Nanobody recognition of UPF0102 protein A3C11_02395

The surface covered by the nanobody was a mostly helical face of UPF0102 protein A3C11_02395, from the Parcubacteria group, together with neighbouring loops. It was rich in arginine, with methionines, small residues and a glutamate among the basic side chains.

Target sequence: MPIANSKIGQIGEDEAVGTLESKGYRIVTRNYDSPMGEIDIVAEKGRKLYFVEVKTSLDTHRDAFSPEERVDKRKRRRLQGLCEMYLARERIDPHTEWQIDIIAVTLDKDGKNPHIEHIENAVWDYRGVSY

Starting nanobody: QVQLQESGGGLVQPGGSLRLSCAASGRISNIRVMSWFRQAPGKEREFVAVAITYRNFTFYADSVQGRFTVSRDDAKNTVYLQMNSLKPEDTAVYYCAILAGDESPEDYEYWGQGTQVTVSA

The two are predicted to dock like this:
């Protein structure tokens, strides 16, 4: 019996949180909602913010890292907008350093045995480096 | 308390243009985000455009990208939405919203009352 997509997404997000915490990140918030969409995880380490998009897939085909899922210019602008909206709404100092990461979680068909890839600074054009 | 009022709506033919204005009744200090939303009959309110002022960043919904432009006149304390190449599916009440010095992260601090845009032959 196949696992529901919402359950797969939750497992993947929980694995991403555990991975971030094991690397010394502090989780600021999860599932931050805005008019432009949702930020899966906001984390910090040192004085820097990390906006983390979690991509979860089952290990039954290669779509998890498919070139067709490549972030195009429109999606990069939307991701930047989500992060900028967070900074504005939470009244974060505009000089605060931040970056966008992707955590790809691949599960077996039973939703177990995660393989995790943490892609740091995945949206390099929109790192938000402050001066 | 400061109020927002949209204007510039009306009836226009497909392919036409309108310019919406959003004026505040008083001064709003430290404006961070300026957004436009719309609501068609029987539908949920949807995002149209955003400008994040201190980053010089704008973003548009897919359905309006390339046709709509957000701008601002600080001297007049006014936000604009230039709407070109209008289509019947753009028919809606348009709302402006502003986030300023409020500490509430989930809500826009100021909302307008809406202006009707109708696109039909």
């Amino acid at each position: 019996m196949p696992i529901a997509n919402s359950k797969i997404g939750q497992i993947g997000e929980d694995e991403a949180v555990g991975t971030l915490e094991s690397k010394g990140y502090r989780i600021v918030t999860r599932n931050y909602d805005s008019p432009m969409g949702e930020i899966d995880i906001v984390a910090e380490k040192g004085r820097k913010l990390y906006f983390v998009e979690v991509k979860t897939s089952l290990d039954t085909h290669r779509d998890a890292f498919s070139p067709e899922e490549r972030v195009d210019k429109r999606k990069r602008r939307r991701l930047q907008g989500l992060c900028e909206m967070y900074l504005a709404r939470e009244r974060i100092d505009p000089h605060t350093e931040w970056q966008i990461d992707i955590i790809a979680v691949t599960l077996d068909k039973d939703g177990k045995n995660p393989h995790i890839e943490h892609i740091e600074n995945a949206v390099w054009d929109y790192r938000g480096v402050s001066y | 308390q400061v109020q927002l009022q949209e204007s510039g709506g009306g009836l226009v033919q497909p392919g036409g243009s309108l310019r919406l204005s959003c004026a505040a009744s008083g001064r709003i200090s430290n404006i961070r985000v300026m957004s436009w939303f719309r609501q068609a009959p029987g539908k949920e309110r949807e995002f149209v455009a955003v400008a994040i002022t201190y980053r010089n960043f704008t973003f548009y919904a897919d359905s309006v990208q390339g046709r709509f432009t957000v701008s601002r006149d600080d001297a007049k304390n006014t936000v604009y939405l230039q709407m070109n190449s209008l289509k019947p599916e753009d028919t809606a009440v348009y709302y402006c919203a502003i986030l300023a010095g409020d500490e509430s992260p989930e809500d826009y601090e100021y909302w307008g009352q809406g202006t009707q845009v109708t696109v039909s032959a």

All structures and effects on binding were computed, not measured, and rested on how a structure prediction model rated the interface. Residues are numbered sequentially along each chain, without an antibody numbering scheme.

At the outset, the binder's CDR2 lay along the target helix from R74 to A88, while CDR1 and CDR3 met the target around M85, A88, R89 and R91. Framework residues covered target P35 and M36 and bonded to R74. Each trial mutated the working design, meaning the best nanobody so far, and was judged against it.

Trial 1. R32K+V50P changed a CDR1 arginine, which hydrogen-bonded to the backbone of target A88 and lay against R91, and a CDR2 valine touching target M36. Predicted affinity decreased sharply, and the model found no reliable binding position. Proline may have distorted its strand, or lysine may have failed to replace the arginine's contacts.

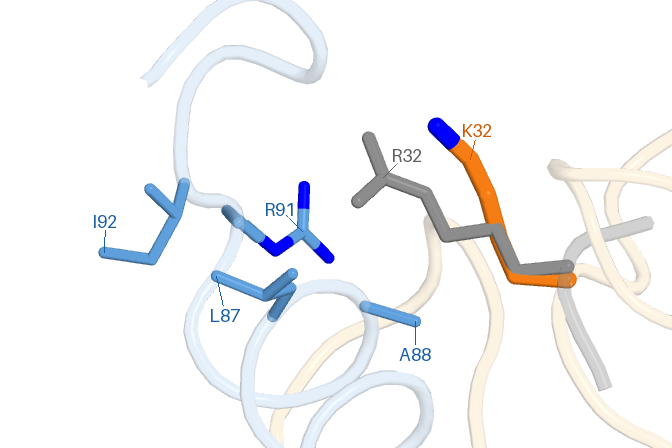
R32K beside target A88 and R91, with the old side chain gray, the new one orange and target residues blue. These views use one predicted model apiece and draw its polar contacts as dashes; the text goes by what most predictions agree on, which may be fewer bonds.

Trial 2. I52L+Y54H+F59T altered CDR2, where I52 met target E84, Y54 met A88 and P94, and F59 rested on M36, R74, R77 and R78. The variant was a poorer predicted binder and could not be placed with confidence. Loss of aromatic surface was a plausible cause, though no single mutation could be blamed.

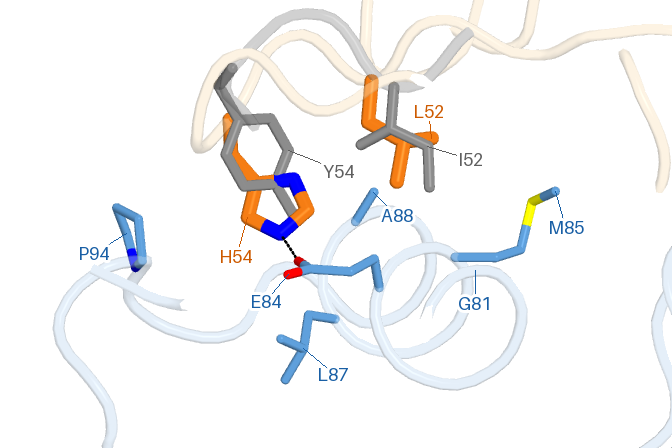
Y54H and I52L with target E84, M85, A88 and P94.

Trial 3. F59M+G101I replaced the same phenylalanine and a CDR3 glycine that grazed target R91. Predicted affinity was essentially unchanged, and the mutations were not kept. Binder M59 lay against target R77, R78 and G81, and I101 against R91. A flexible hydrophobic chain could apparently stand in for the ring, unless gains in CDR3 masked a loss.

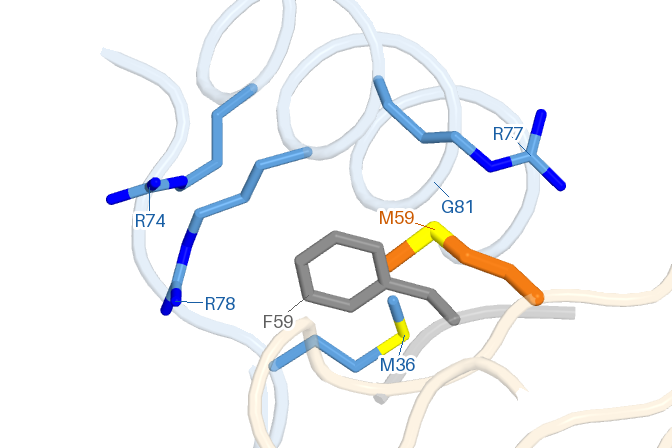
F59M among target M36, R74, R77, R78 and G81.

Trial 4. V50A+P105L+E106F involved the valine on target M36, a proline brushing target R89 and a glutamate with no steady partner. The predicted effect was neutral, so the starting design stayed. Binder A50 and L105 only skimmed the target, while the backbone of F106 and the carboxylate of D107 engaged target R91. These gains may have offset lost packing, including that of binder F59 on target R77 and R78.

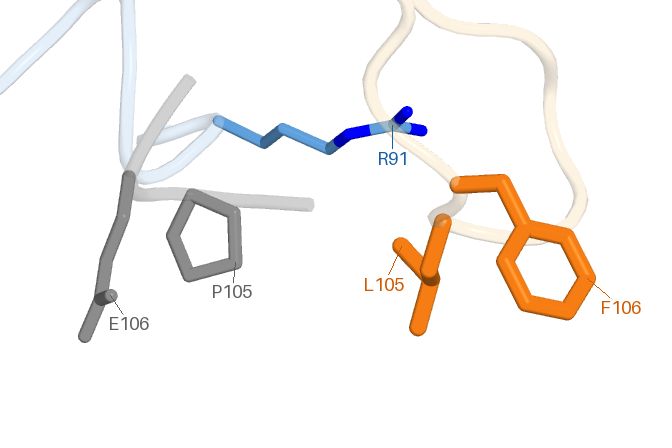
P105L and E106F near target R91, with the old binder laid onto the new pose.

Trial 5. F57D+P105Y exchanged the ring covering target R77, Q80 and G81, along with the proline near target R89. By the model, this variant was far less likely to bind, and its placement was uncertain. Glycine leaves a flat patch on a helix that suits an aromatic ring, and a small, charged aspartate probably covered it poorly.

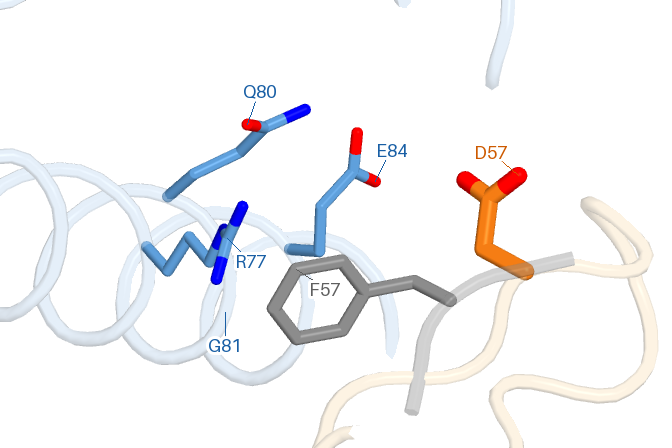
F57D facing target R77, Q80, G81 and E84.

Trial 6. I52E+F57P+L99Y replaced the isoleucine on target E84, the ring over G81 and a CDR3 leucine against target R89. The result was far inferior by the score, with no dependable pose. An acid facing target E84 could have been repelled, and proline would have removed the ring while constraining CDR2.

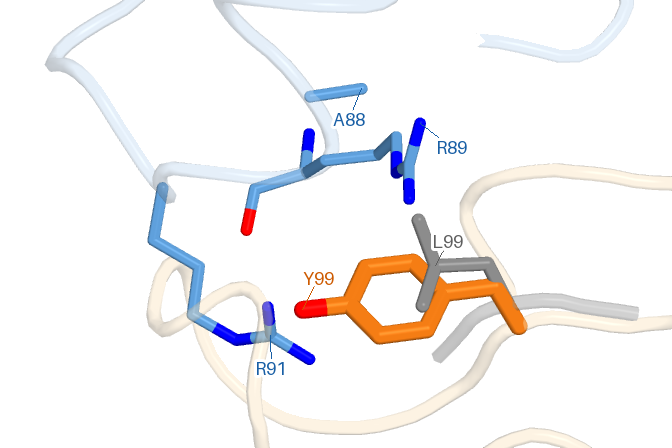
L99Y near target A88, R89 and R91, with the variant laid onto the earlier design's pose.

Trial 7. I52R+Y108M changed the isoleucine on target E84 and a tyrosine in light contact with target P35 and M85. The predicted effect was strongly negative, and no convincing complex emerged. Although arginine might have paired with target E84, the space at binder position 52 was perhaps too tight for a long, charged chain.

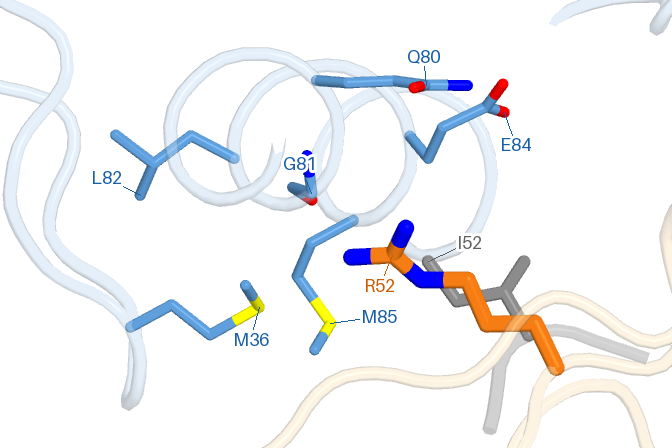
I52R near target M36, G81, E84 and M85, with the variant laid onto the earlier design's pose.

Trial 8. Y54W+F57W+E106D enlarged the rings lying on target A88 and P94 and on R77, Q80 and G81, and shortened an unengaged glutamate. This gave a much poorer predicted binder whose contacts could not be trusted. The tryptophans may have been too bulky for CDR2 to settle against the helix.

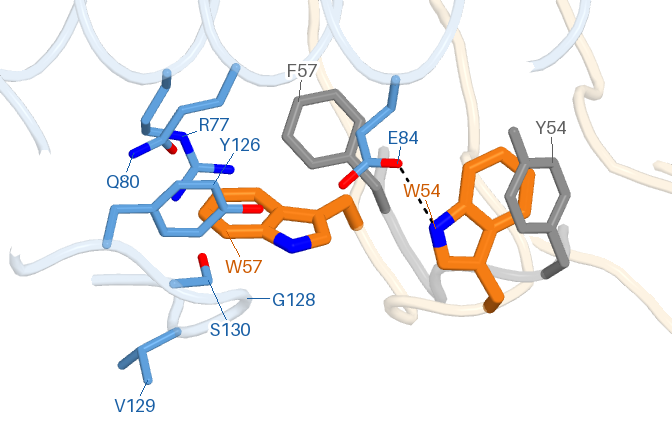
F57W and Y54W with target R77, Q80, E84, Y126 and V129.

Trial 9. L99K+G101F replaced the leucine against target R89 and the glycine beside target R91. Predicted affinity decreased greatly, leaving the binding mode unresolved. Lysine brought positive charge toward these arginines, so repulsion was a likely reason, although the added ring may also have interfered.

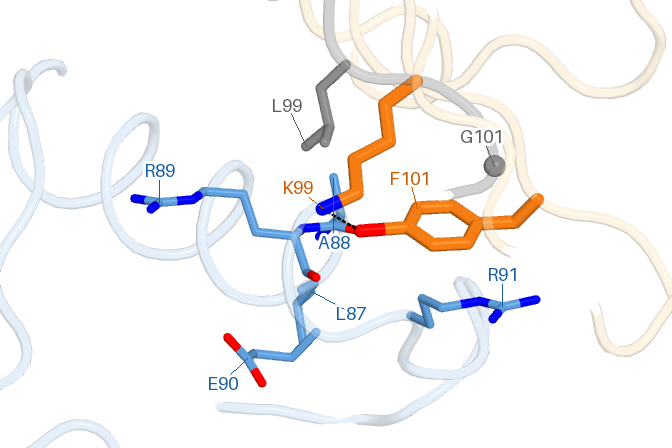
L99K and G101F with target A88, R89, E90 and R91.

Trial 10. V33I+L99E+P105G changed a CDR1 valine on target M85 and the leucine and proline next to target R89. Predicted affinity increased, and the variant became the working design. Binder E99 formed a salt bridge with target R89, and I33 reached A88 and R89. Target R91 gained hydrogen bonds to the backbone of binder G105 and E106 and a salt bridge to D107. Charge complementarity probably contributed, in keeping with the opposite result for lysine at position 99, though neither mutation was tested alone.

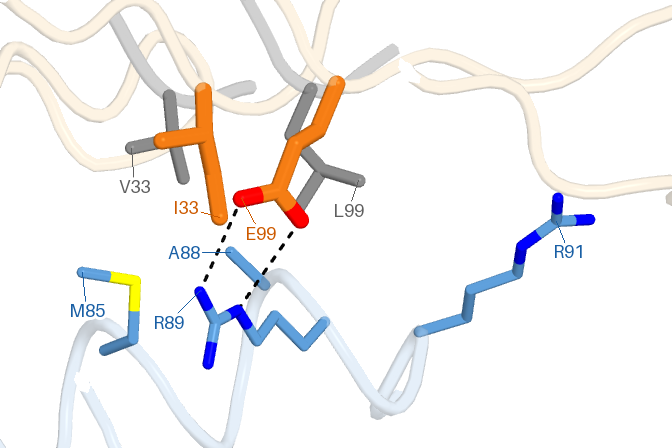
V33I and L99E beside target M85, A88, R89 and R91.

Trial 11. Y54I+G101D replaced a tyrosine that by now had no steady target contact and the glycine grazing target R91. The variant was superior by the score, and both mutations were carried forward. Binder D101 made a salt bridge with target R91, whereas I54 only brushed P94. The new charge pair seemed the likelier cause, but the smaller side chain at position 54 may have helped.

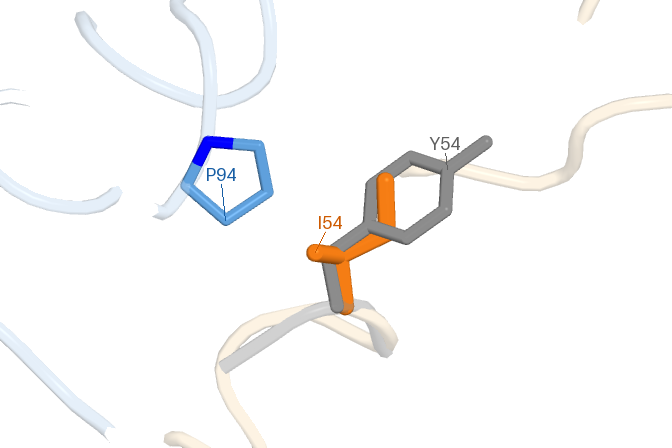
Y54I next to target P94.

Trial 12. I33E+R55W altered the isoleucine on target M85 and R89 and an arginine that touched target L87 and formed a salt bridge with E84. The variant was about as likely to bind, by the model, and was set aside. In a shifted pose, binder E33 paired with target R89, and W55 lay on A88, I92 and P94. The new contacts apparently balanced those lost at target E84 and R77.

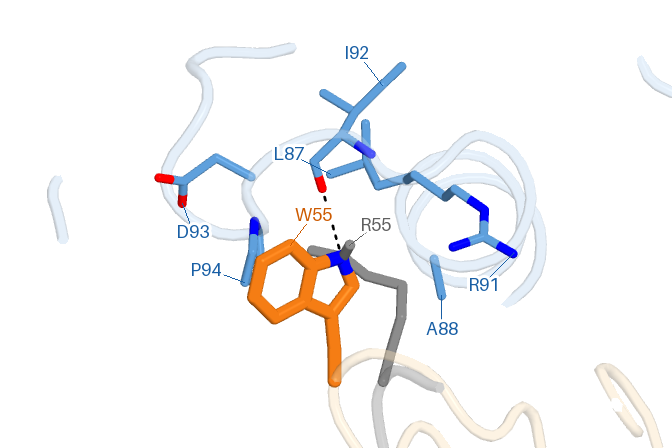
R55W near target L87, A88, I92 and P94, with the old binder laid onto the new pose.

Trial 13. I52V+F57Y trimmed the side chain on target E84 and M85 and added a hydroxyl to the ring spanning R77, Q80, G81 and E84. The predicted effect was negative. Binder V52 retained only target M85, while Y57 hydrogen-bonded to the backbone of R77 and G81 but no longer packed against R77 or Q80. The polar bonds seemingly did not repay the lost packing.

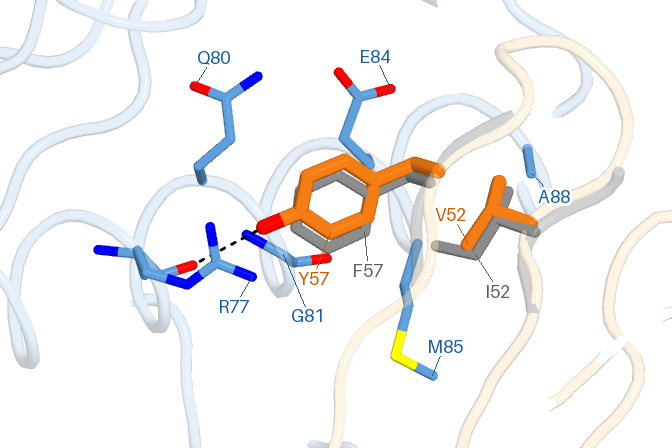
F57Y and I52V along target R77, Q80, G81, E84 and M85.

Trial 14. R55F+F57Q+F59E replaced the arginine paired with target E84 and both rings covering M36 and the helix from R74 to E84. This variant was inferior by the score. Binder F55 found hydrophobic partners including target L87, P94 and Y131, but Q57 kept only E84. Binder E59 touched target M36 and G81 without forming a salt bridge, which suggested that the nearby arginines served better as a packing surface.

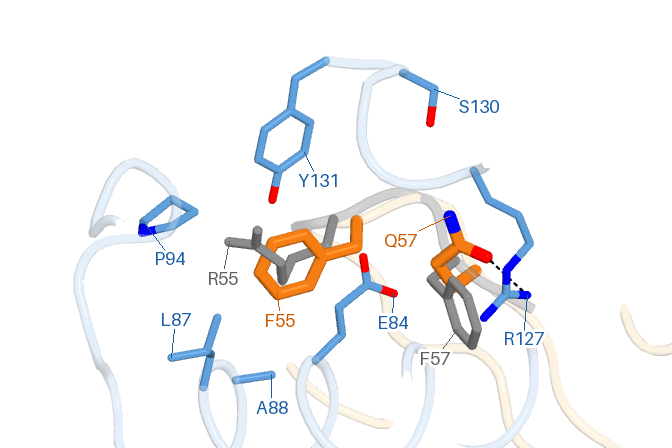
R55F and F57Q with target E84, L87, P94 and Y131.

Trial 15. I33L+F57L+F59L put leucine in place of the isoleucine on target M85 and R89 and of the same two rings on the helix. Predicted affinity decreased. Binder L33 kept its partners, but L57 and L59 lost hold of the target arginines, and the backbone hydrogen bonds from binder T58 and Y60 to target R77 and R74 disappeared. Hydrophobicity alone appeared insufficient without the reach of the rings.

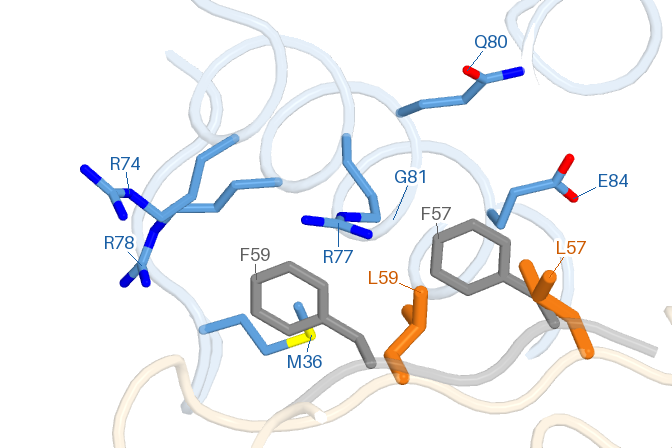
F59L and F57L against target M36, R74, R77, R78, G81 and E84.

Trial 16. T53V+D107F changed a threonine with no steady target contact and the aspartate salt-bridged to target R91. The variant was a better predicted binder and became the working design. Binder V53 remained unengaged and F107 merely brushed target R91, while packing against target A88 passed from binder R32 to I54. These contacts did not explain the gain.

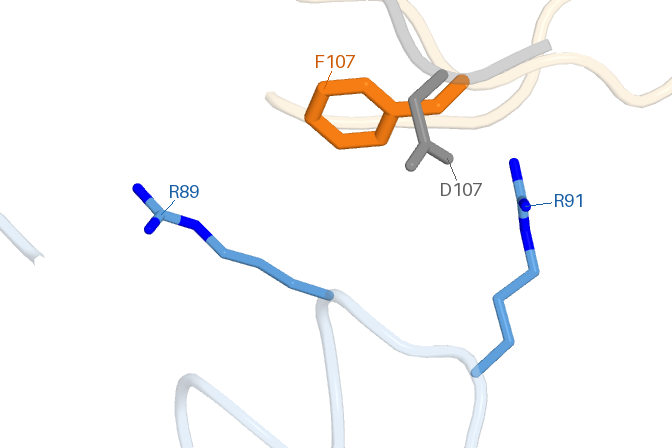
D107F near target R89 and R91.

The best design overall carried V33I+T53V+Y54I+L99E+G101D+P105G+D107F. It was a far better predicted binder than the starting nanobody, and its interface was modelled with moderate confidence.

Final nanobody: QVQLQESGGGLVQPGGSLRLSCAASGRISNIRIMSWFRQAPGKEREFVAVAIVIRNFTFYADSVQGRFTVSRDDAKNTVYLQMNSLKPEDTAVYYCAIEADDESGEFYEYWGQGTQVTVSA

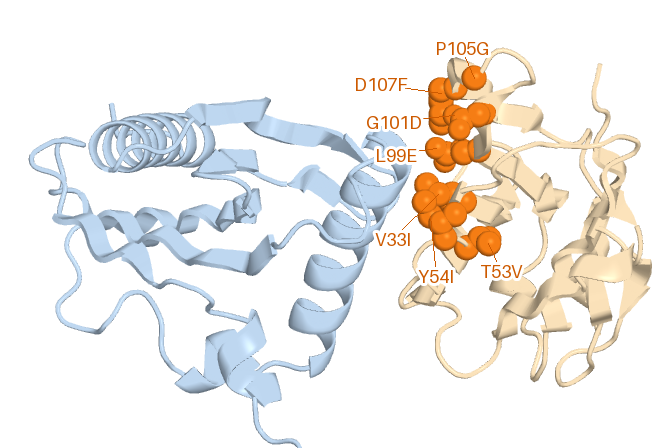
The whole final complex, with the target pale blue, the binder pale orange and side chains that differ from the start as orange spheres.

Along the target helix, the predictions favored close hydrophobic packing by binder F57, F59 and I52, with methionine apparently tolerated at 59. The binder framework supported this patch, with F37 and F47 on the target's P35 and M36 loop and Y60, D62 and Q65 on target R74, although these positions were never varied. Binder R32 at the backbone of target A88 and R55 at target E84 were retained without being shown to be essential.

Around target R89 and R91, the predictions favored acids at binder positions 99 and 101, accompanied by isoleucine at 33 and 54 and glycine at 105. An acid at 107 was dispensable. Variants fared worse in the model when they carried proline at 50 or 57, either charge at 52, lysine at 99, a polar residue at 59 or any tested replacement for F57, though always alongside other mutations. The model thus favored treating the target's arginines in two ways, covering R77 and R78 with aromatic rings and pairing R89 and R91 with carboxylates.